User: The target is divalent cation tolerance protein: MLRDDDVVLIVSNAPDTAIARQIAQGLVGQGLAACVNLGAPIVSVYRWQGAVEQAEEIPLTIKTTRGAQEAVVQALGRLHPYEVPEIIVLPVTGGLTAYLDWVREQTRQPASD

The starting nanobody is: QVQLQESGGGLVQPGGSLRLSCAASGFTLSDYDMSWVRQAPGEGREWVSYILNKSDYTYYADSVKGRFTIARDNVKNTLYLLMDSLKSDDTAVYYCARVRTGIRPNLKDEGYDVWGQGTQVTVSS

All structures and changes in binding discussed here are computed predictions, with no measurement to confirm them.

Numbering each chain sequentially, how does the binder mutant Leu52→Trp/Pro105→Phe fare?

Expert: It ranks far worse than the start, our baseline. Binder Leu52 in CDR2 rests against target Leu79 and Pro81, and Pro105 in CDR3 against target Tyr82. Two large rings may crowd this patch, but the mutant has no reliable pose, and neither swap can be blamed alone.

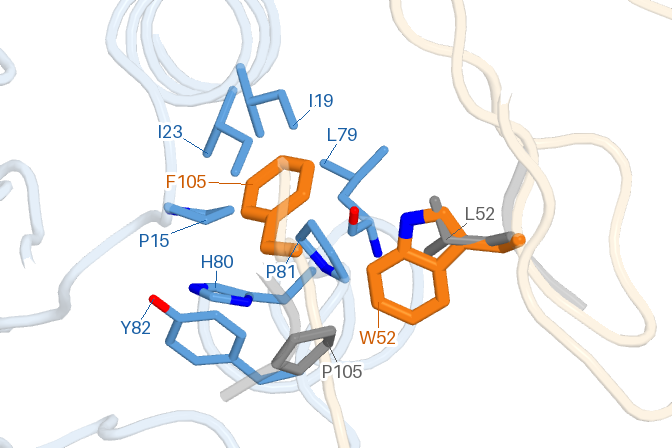
Leu52→Trp/Pro105→Phe is laid onto the earlier pose, with old side chains gray, new ones orange and target residues, including Leu79, Pro81 and Tyr82, blue. Here and below, any dashes link polar atoms that lie close in one sampled model; a bond that most other predictions lack is treated as absent in the text.

User: What about Asp33→Trp in CDR1?

Expert: It is far inferior by the score. Asp33 only grazes target Pro81. Tryptophan may need more room than exists there, though the mutant cannot be placed with confidence.

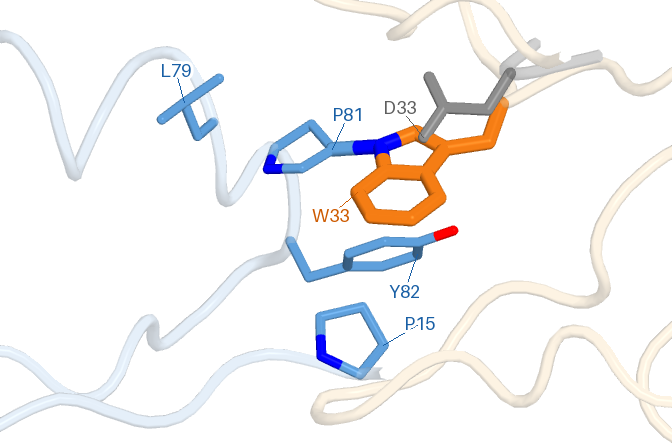
Asp33→Trp is shown near target Pro15, Leu79, Pro81 and Tyr82.

User: And Lys54→Arg/Arg104→Ile?

Expert: This mutant ranks far worse. In CDR2, Lys54 hydrogen-bonds to the backbone of target Gly77, His80 and Tyr82. In CDR3, Arg104 lies along target Tyr46, Ala55 and Tyr82 and forms a salt bridge with target Glu57. Isoleucine cannot keep that bridge, but the new pose is uncertain and either swap could be responsible.

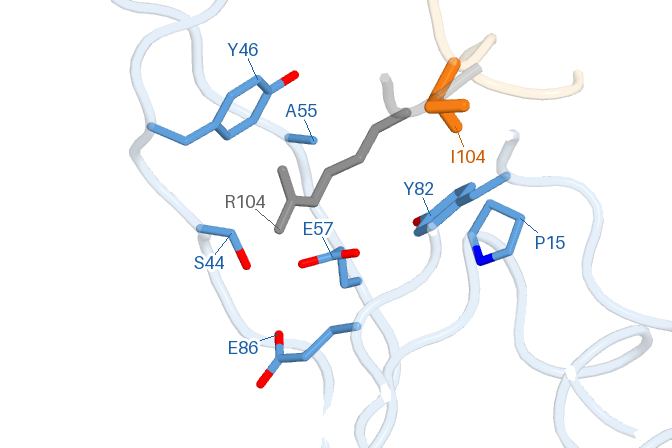
Arg104→Ile is overlaid on the earlier pose beside target Tyr46, Glu57 and Tyr82.

User: How does Ser55→Arg/Ile103→Val compare?

Expert: It ranks worse. Binder Ser55 touches target Arg78 and bonds to its backbone, while binder Ile103 meets target Tyr46, Trp48 and Val84. Arginine might repel Arg78, and valine offers less nonpolar surface, but no dependable pose supports either idea.

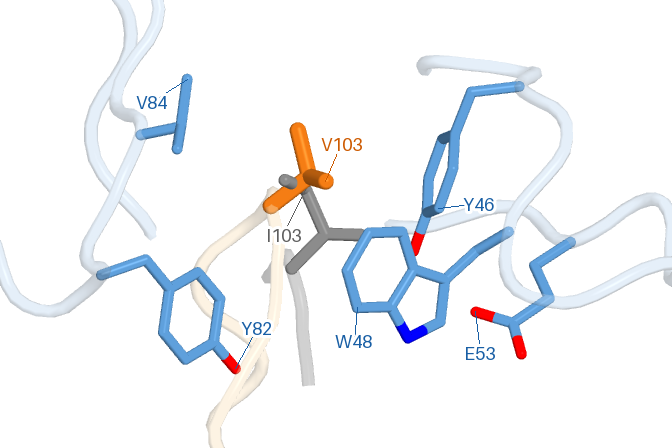
Ile103→Val appears with target Tyr46, Trp48 and Val84.

User: What does Arg104→Glu/Leu107→Ser do?

Expert: By the score it is far inferior, so the start remains the baseline. Glutamate would put a negative charge where arginine pairs with target Glu57, and serine shortens the CDR3 side chain resting on target Asp16. Repulsion is plausible, although the swaps come together and the pose is unresolved.

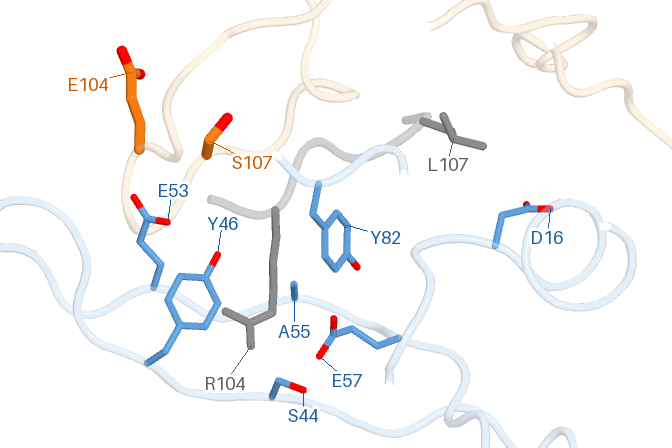
Arg104→Glu/Leu107→Ser is laid onto the earlier pose near target Asp16, Tyr46 and Glu57.

User: And Tyr57→Val in CDR2?

Expert: It ranks better and becomes the baseline. Both side chains contact target Leu79, so the contacts alone do not explain the gain. A compact nonpolar group may fit more easily against that helix end.

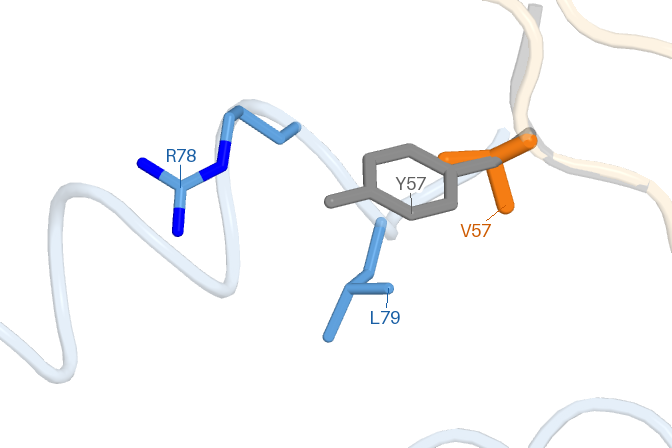
Tyr57→Val is shown beside target Arg78 and Leu79.

User: What happens with Pro105→Val?

Expert: The mutant is far superior by the score, and Val105 joins Val57 in the baseline. Proline touches target Tyr82, whereas valine reaches target Pro81 as well. Binder framework residue Trp47 also gains a hydrogen bond to target Asp16. Valine probably covers the two target rings more fully, and removing proline may let CDR3 settle differently.

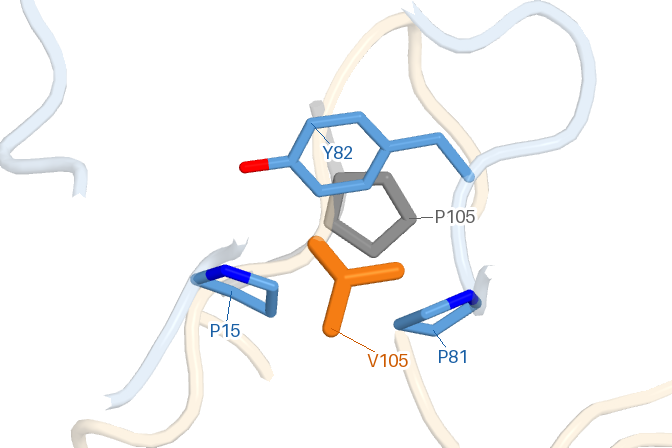
Pro105→Val appears with target Pro15, Pro81 and Tyr82.

User: How about Leu52→His?

Expert: That ranks far worse. In the baseline, Leu52 leans on target Pro81. A polar ring may suit this nonpolar contact poorly, but there is no trustworthy pose to inspect.

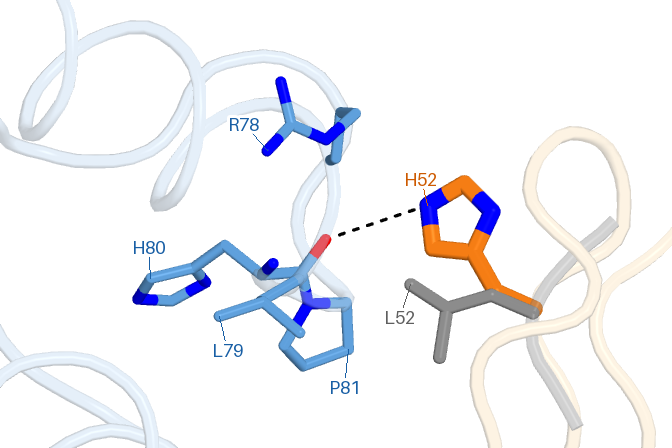
Leu52→His is shown near target Leu79, His80 and Pro81.

User: And Leu52→Asn?

Expert: It too is far inferior by the score. Asparagine loses the contact with target Pro81 and finds no lasting replacement. Binder Lys54 loses its bonds to target Gly77 and His80, and binder Trp47 its bond to target Asp16. New contacts from binder Tyr59 to target Leu79 and binder Leu107 to target Pro15 do not compensate. Since asparagine is near leucine in size, nonpolar character seems to help seat CDR2.

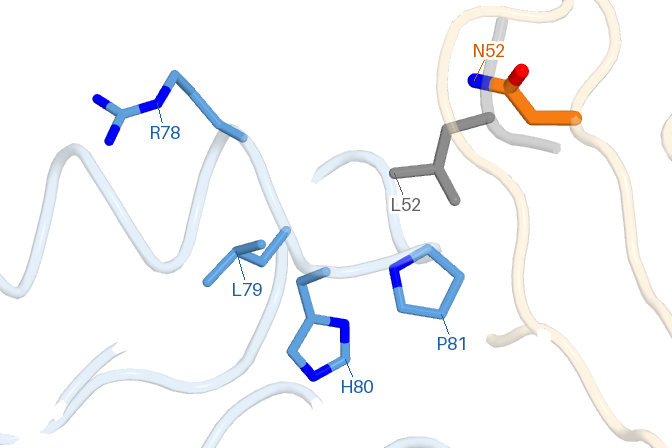
Leu52→Asn is drawn with target Arg78 through Pro81.

User: What comes of Lys54→Phe?

Expert: The swap ranks far worse. Lysine's bonds to the backbone of target Gly77, His80 and Tyr82 vanish, and phenylalanine makes no consistent contact. Backbone carbonyls at a helix end generally welcome a positive hydrogen-bond donor, which likely explains why a nonpolar ring cannot substitute.

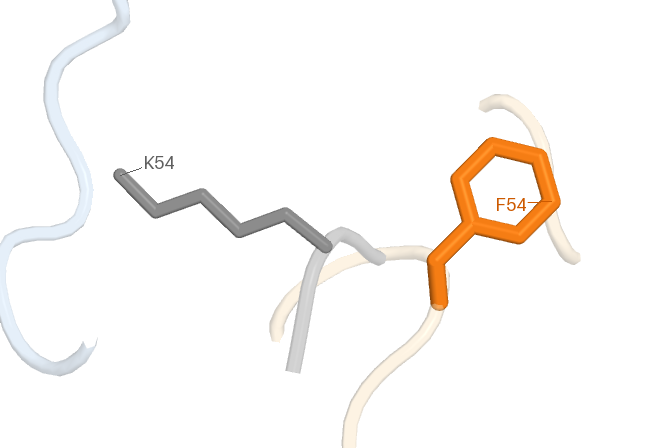
Lys54→Phe is shown with the old binder laid onto the new pose and no target residue close enough to draw.

User: Where does Tyr59→Leu in CDR2 land?

Expert: It is far inferior to the baseline by the score. Tyrosine lies against target helix residues Ile19, Gln22 and Ile23 and hydrogen-bonds to the backbone of target Leu79. Leucine keeps Ile19 and Gln22 and adds target Pro81, but gives up Ile23 and the bond. Binder Trp47 also loses its bond to target Asp16. The site appears to need both tyrosine's ring and its hydroxyl.

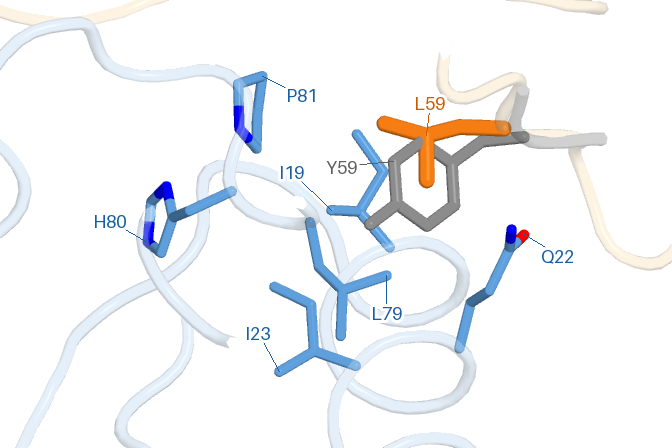
Tyr59→Leu appears among target Ile19, Gln22, Ile23, Leu79 and Pro81.

User: And Tyr59→Asp?

Expert: This also ranks far worse. Aspartate loses tyrosine's contacts, touches target Ala18 and sits near the like charge of target Asp16. The binder shifts, with its Tyr50 taking over from its Trp47 against target Asp16 and Ile19. Losing the ring and hydroxyl probably matters again, perhaps compounded by repulsion.

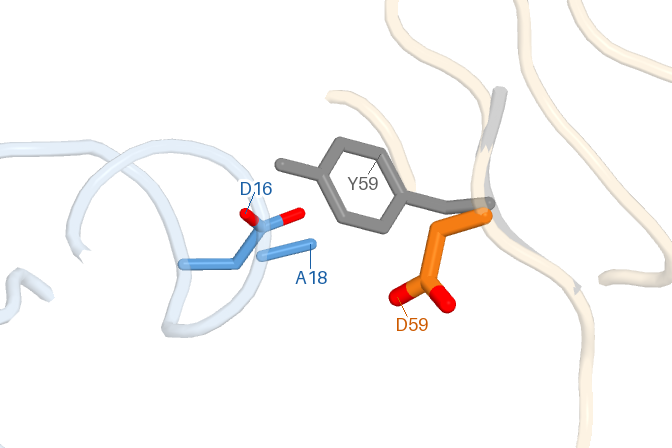
Tyr59→Asp is shown near target Asp16 and Ala18, with the old binder laid onto the new pose.

User: How does Ile103→Phe/Arg104→Lys fare?

Expert: It ranks better, and both swaps enter the baseline. Phenylalanine meets target Tyr46 and Trp48, as isoleucine does. Lysine preserves the salt bridge to target Glu57 and the contacts with target Tyr46 and Tyr82, and adds target Ala55. An aromatic partner may suit the target's rings, or lysine may fit more neatly, but the pair does not reveal which helps.

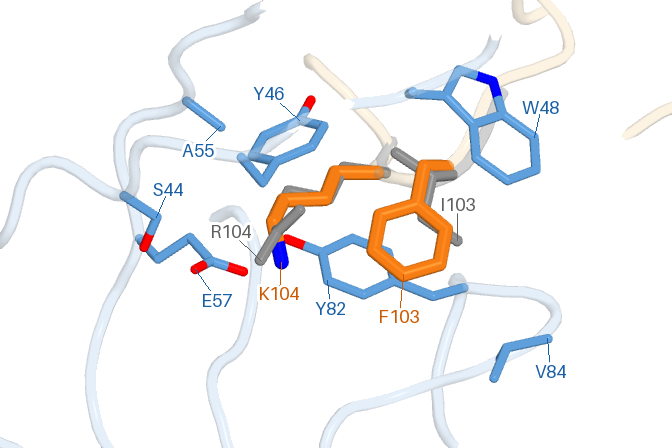
Ile103→Phe/Arg104→Lys is drawn with target Tyr46, Trp48, Ala55, Glu57 and Tyr82.

User: What about Phe103→Lys?

Expert: It ranks about level, so the baseline keeps Phe103. Lysine still lies against target Tyr46 and Trp48, although binder Lys108 loses a salt bridge with target Glu56. Lysine's long hydrocarbon stretch may cover the rings adequately, suggesting that aromaticity is optional here.

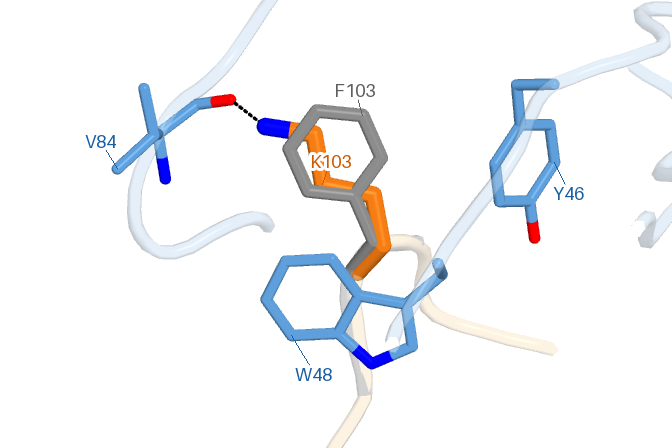
Phe103→Lys appears beside target Tyr46, Trp48 and Val84.

User: And Leu52→Trp/Val57→Gln?

Expert: By the score, this mutant is far inferior. Tryptophan keeps the contact with target Pro81 and bonds to its backbone, but glutamine only brushes target Gln22, Arg78 and Leu79, where valine rests on Leu79. Binder Lys54 loses its bond to target Gly77, and binder Trp47 its bond to target Asp16 and contact with target Ala18. Gains elsewhere, including a backbone bond from binder Thr58 to target Gln22, do not offset this. Bulk at 52, polarity at 57 or both may unsettle CDR2.

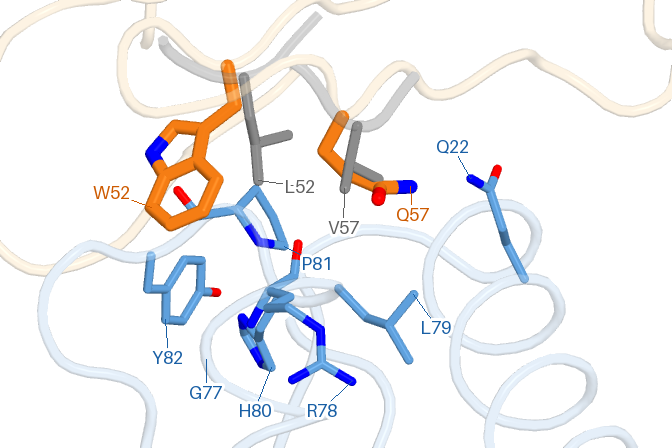
Leu52→Trp/Val57→Gln is shown with target Gln22, Gly77, Leu79 and Pro81.

User: What does Tyr50→Arg/Leu107→Val do?

Expert: It ranks far worse. Tyr50 in CDR2 sits against target Pro81, and binder Leu107 against target Asp16, whereas their replacements merely skim the surface. Binder Val105 comes away from target Pro81 and Tyr82, and binder Trp47 loses its bond to Asp16. Binder Lys104 gains a contact with target Ser44 and a salt bridge to target Glu86, but the lost packing seems to matter more. Neither swap is tested alone.

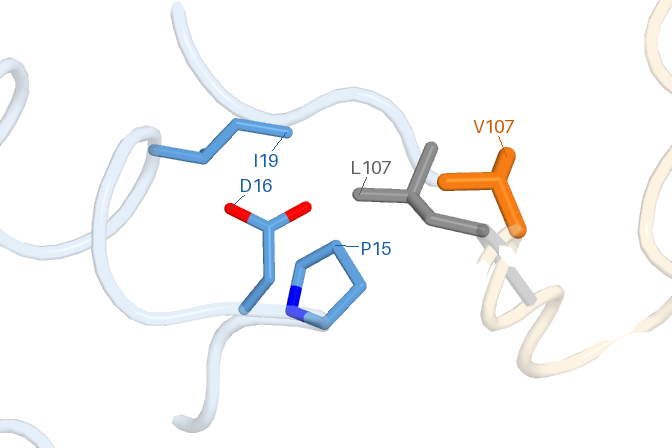
Leu107→Val appears near target Pro15, Asp16 and Ile19.

User: Which design ranks highest overall?

Expert: The one carrying Tyr57→Val/Ile103→Phe/Arg104→Lys/Pro105→Val, which ranks far better than the start and has a confidently predicted interface. Its sequence is: QVQLQESGGGLVQPGGSLRLSCAASGFTLSDYDMSWVRQAPGEGREWVSYILNKSDVTYYADSVKGRFTIARDNVKNTLYLLMDSLKSDDTAVYYCARVRTGFKVNLKDEGYDVWGQGTQVTVSS

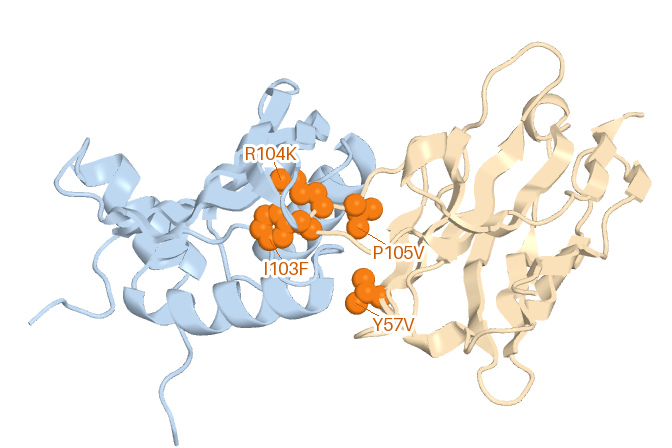
The whole final complex shows the target in pale blue, the binder in pale orange and side chains that differ from the start as orange spheres.

User: What does this target want from a binder?

Expert: The predictions favor snug, largely nonpolar cover over target Leu79, Pro81 and Tyr82, supplied by binder Tyr50, Leu52, Val57 and Val105. Around that patch, they favor donors to the target backbone: Lys54, Ser55 and Tyr59, whose ring also meets the neighboring helix.

In CDR3, they favor a sizeable side chain at 103, phenylalanine or lysine, against target Tyr46 and Trp48, and a positive one at 104 facing target Glu57. Binder Trp47 and Leu107 meet target Asp16, while binder Asp62 and Lys108 pair with target Arg21 and Glu56, though none of these four is varied alone.

The predictions disfavor polar replacements for binder Leu52, phenylalanine at 54, leucine or aspartate at 59, and tryptophan at 33. On the weaker evidence of paired swaps, they also disfavor large rings at 52 or 105, arginine at 50 or 55, a shorter side chain at 107, and loss of the positive charge at 104.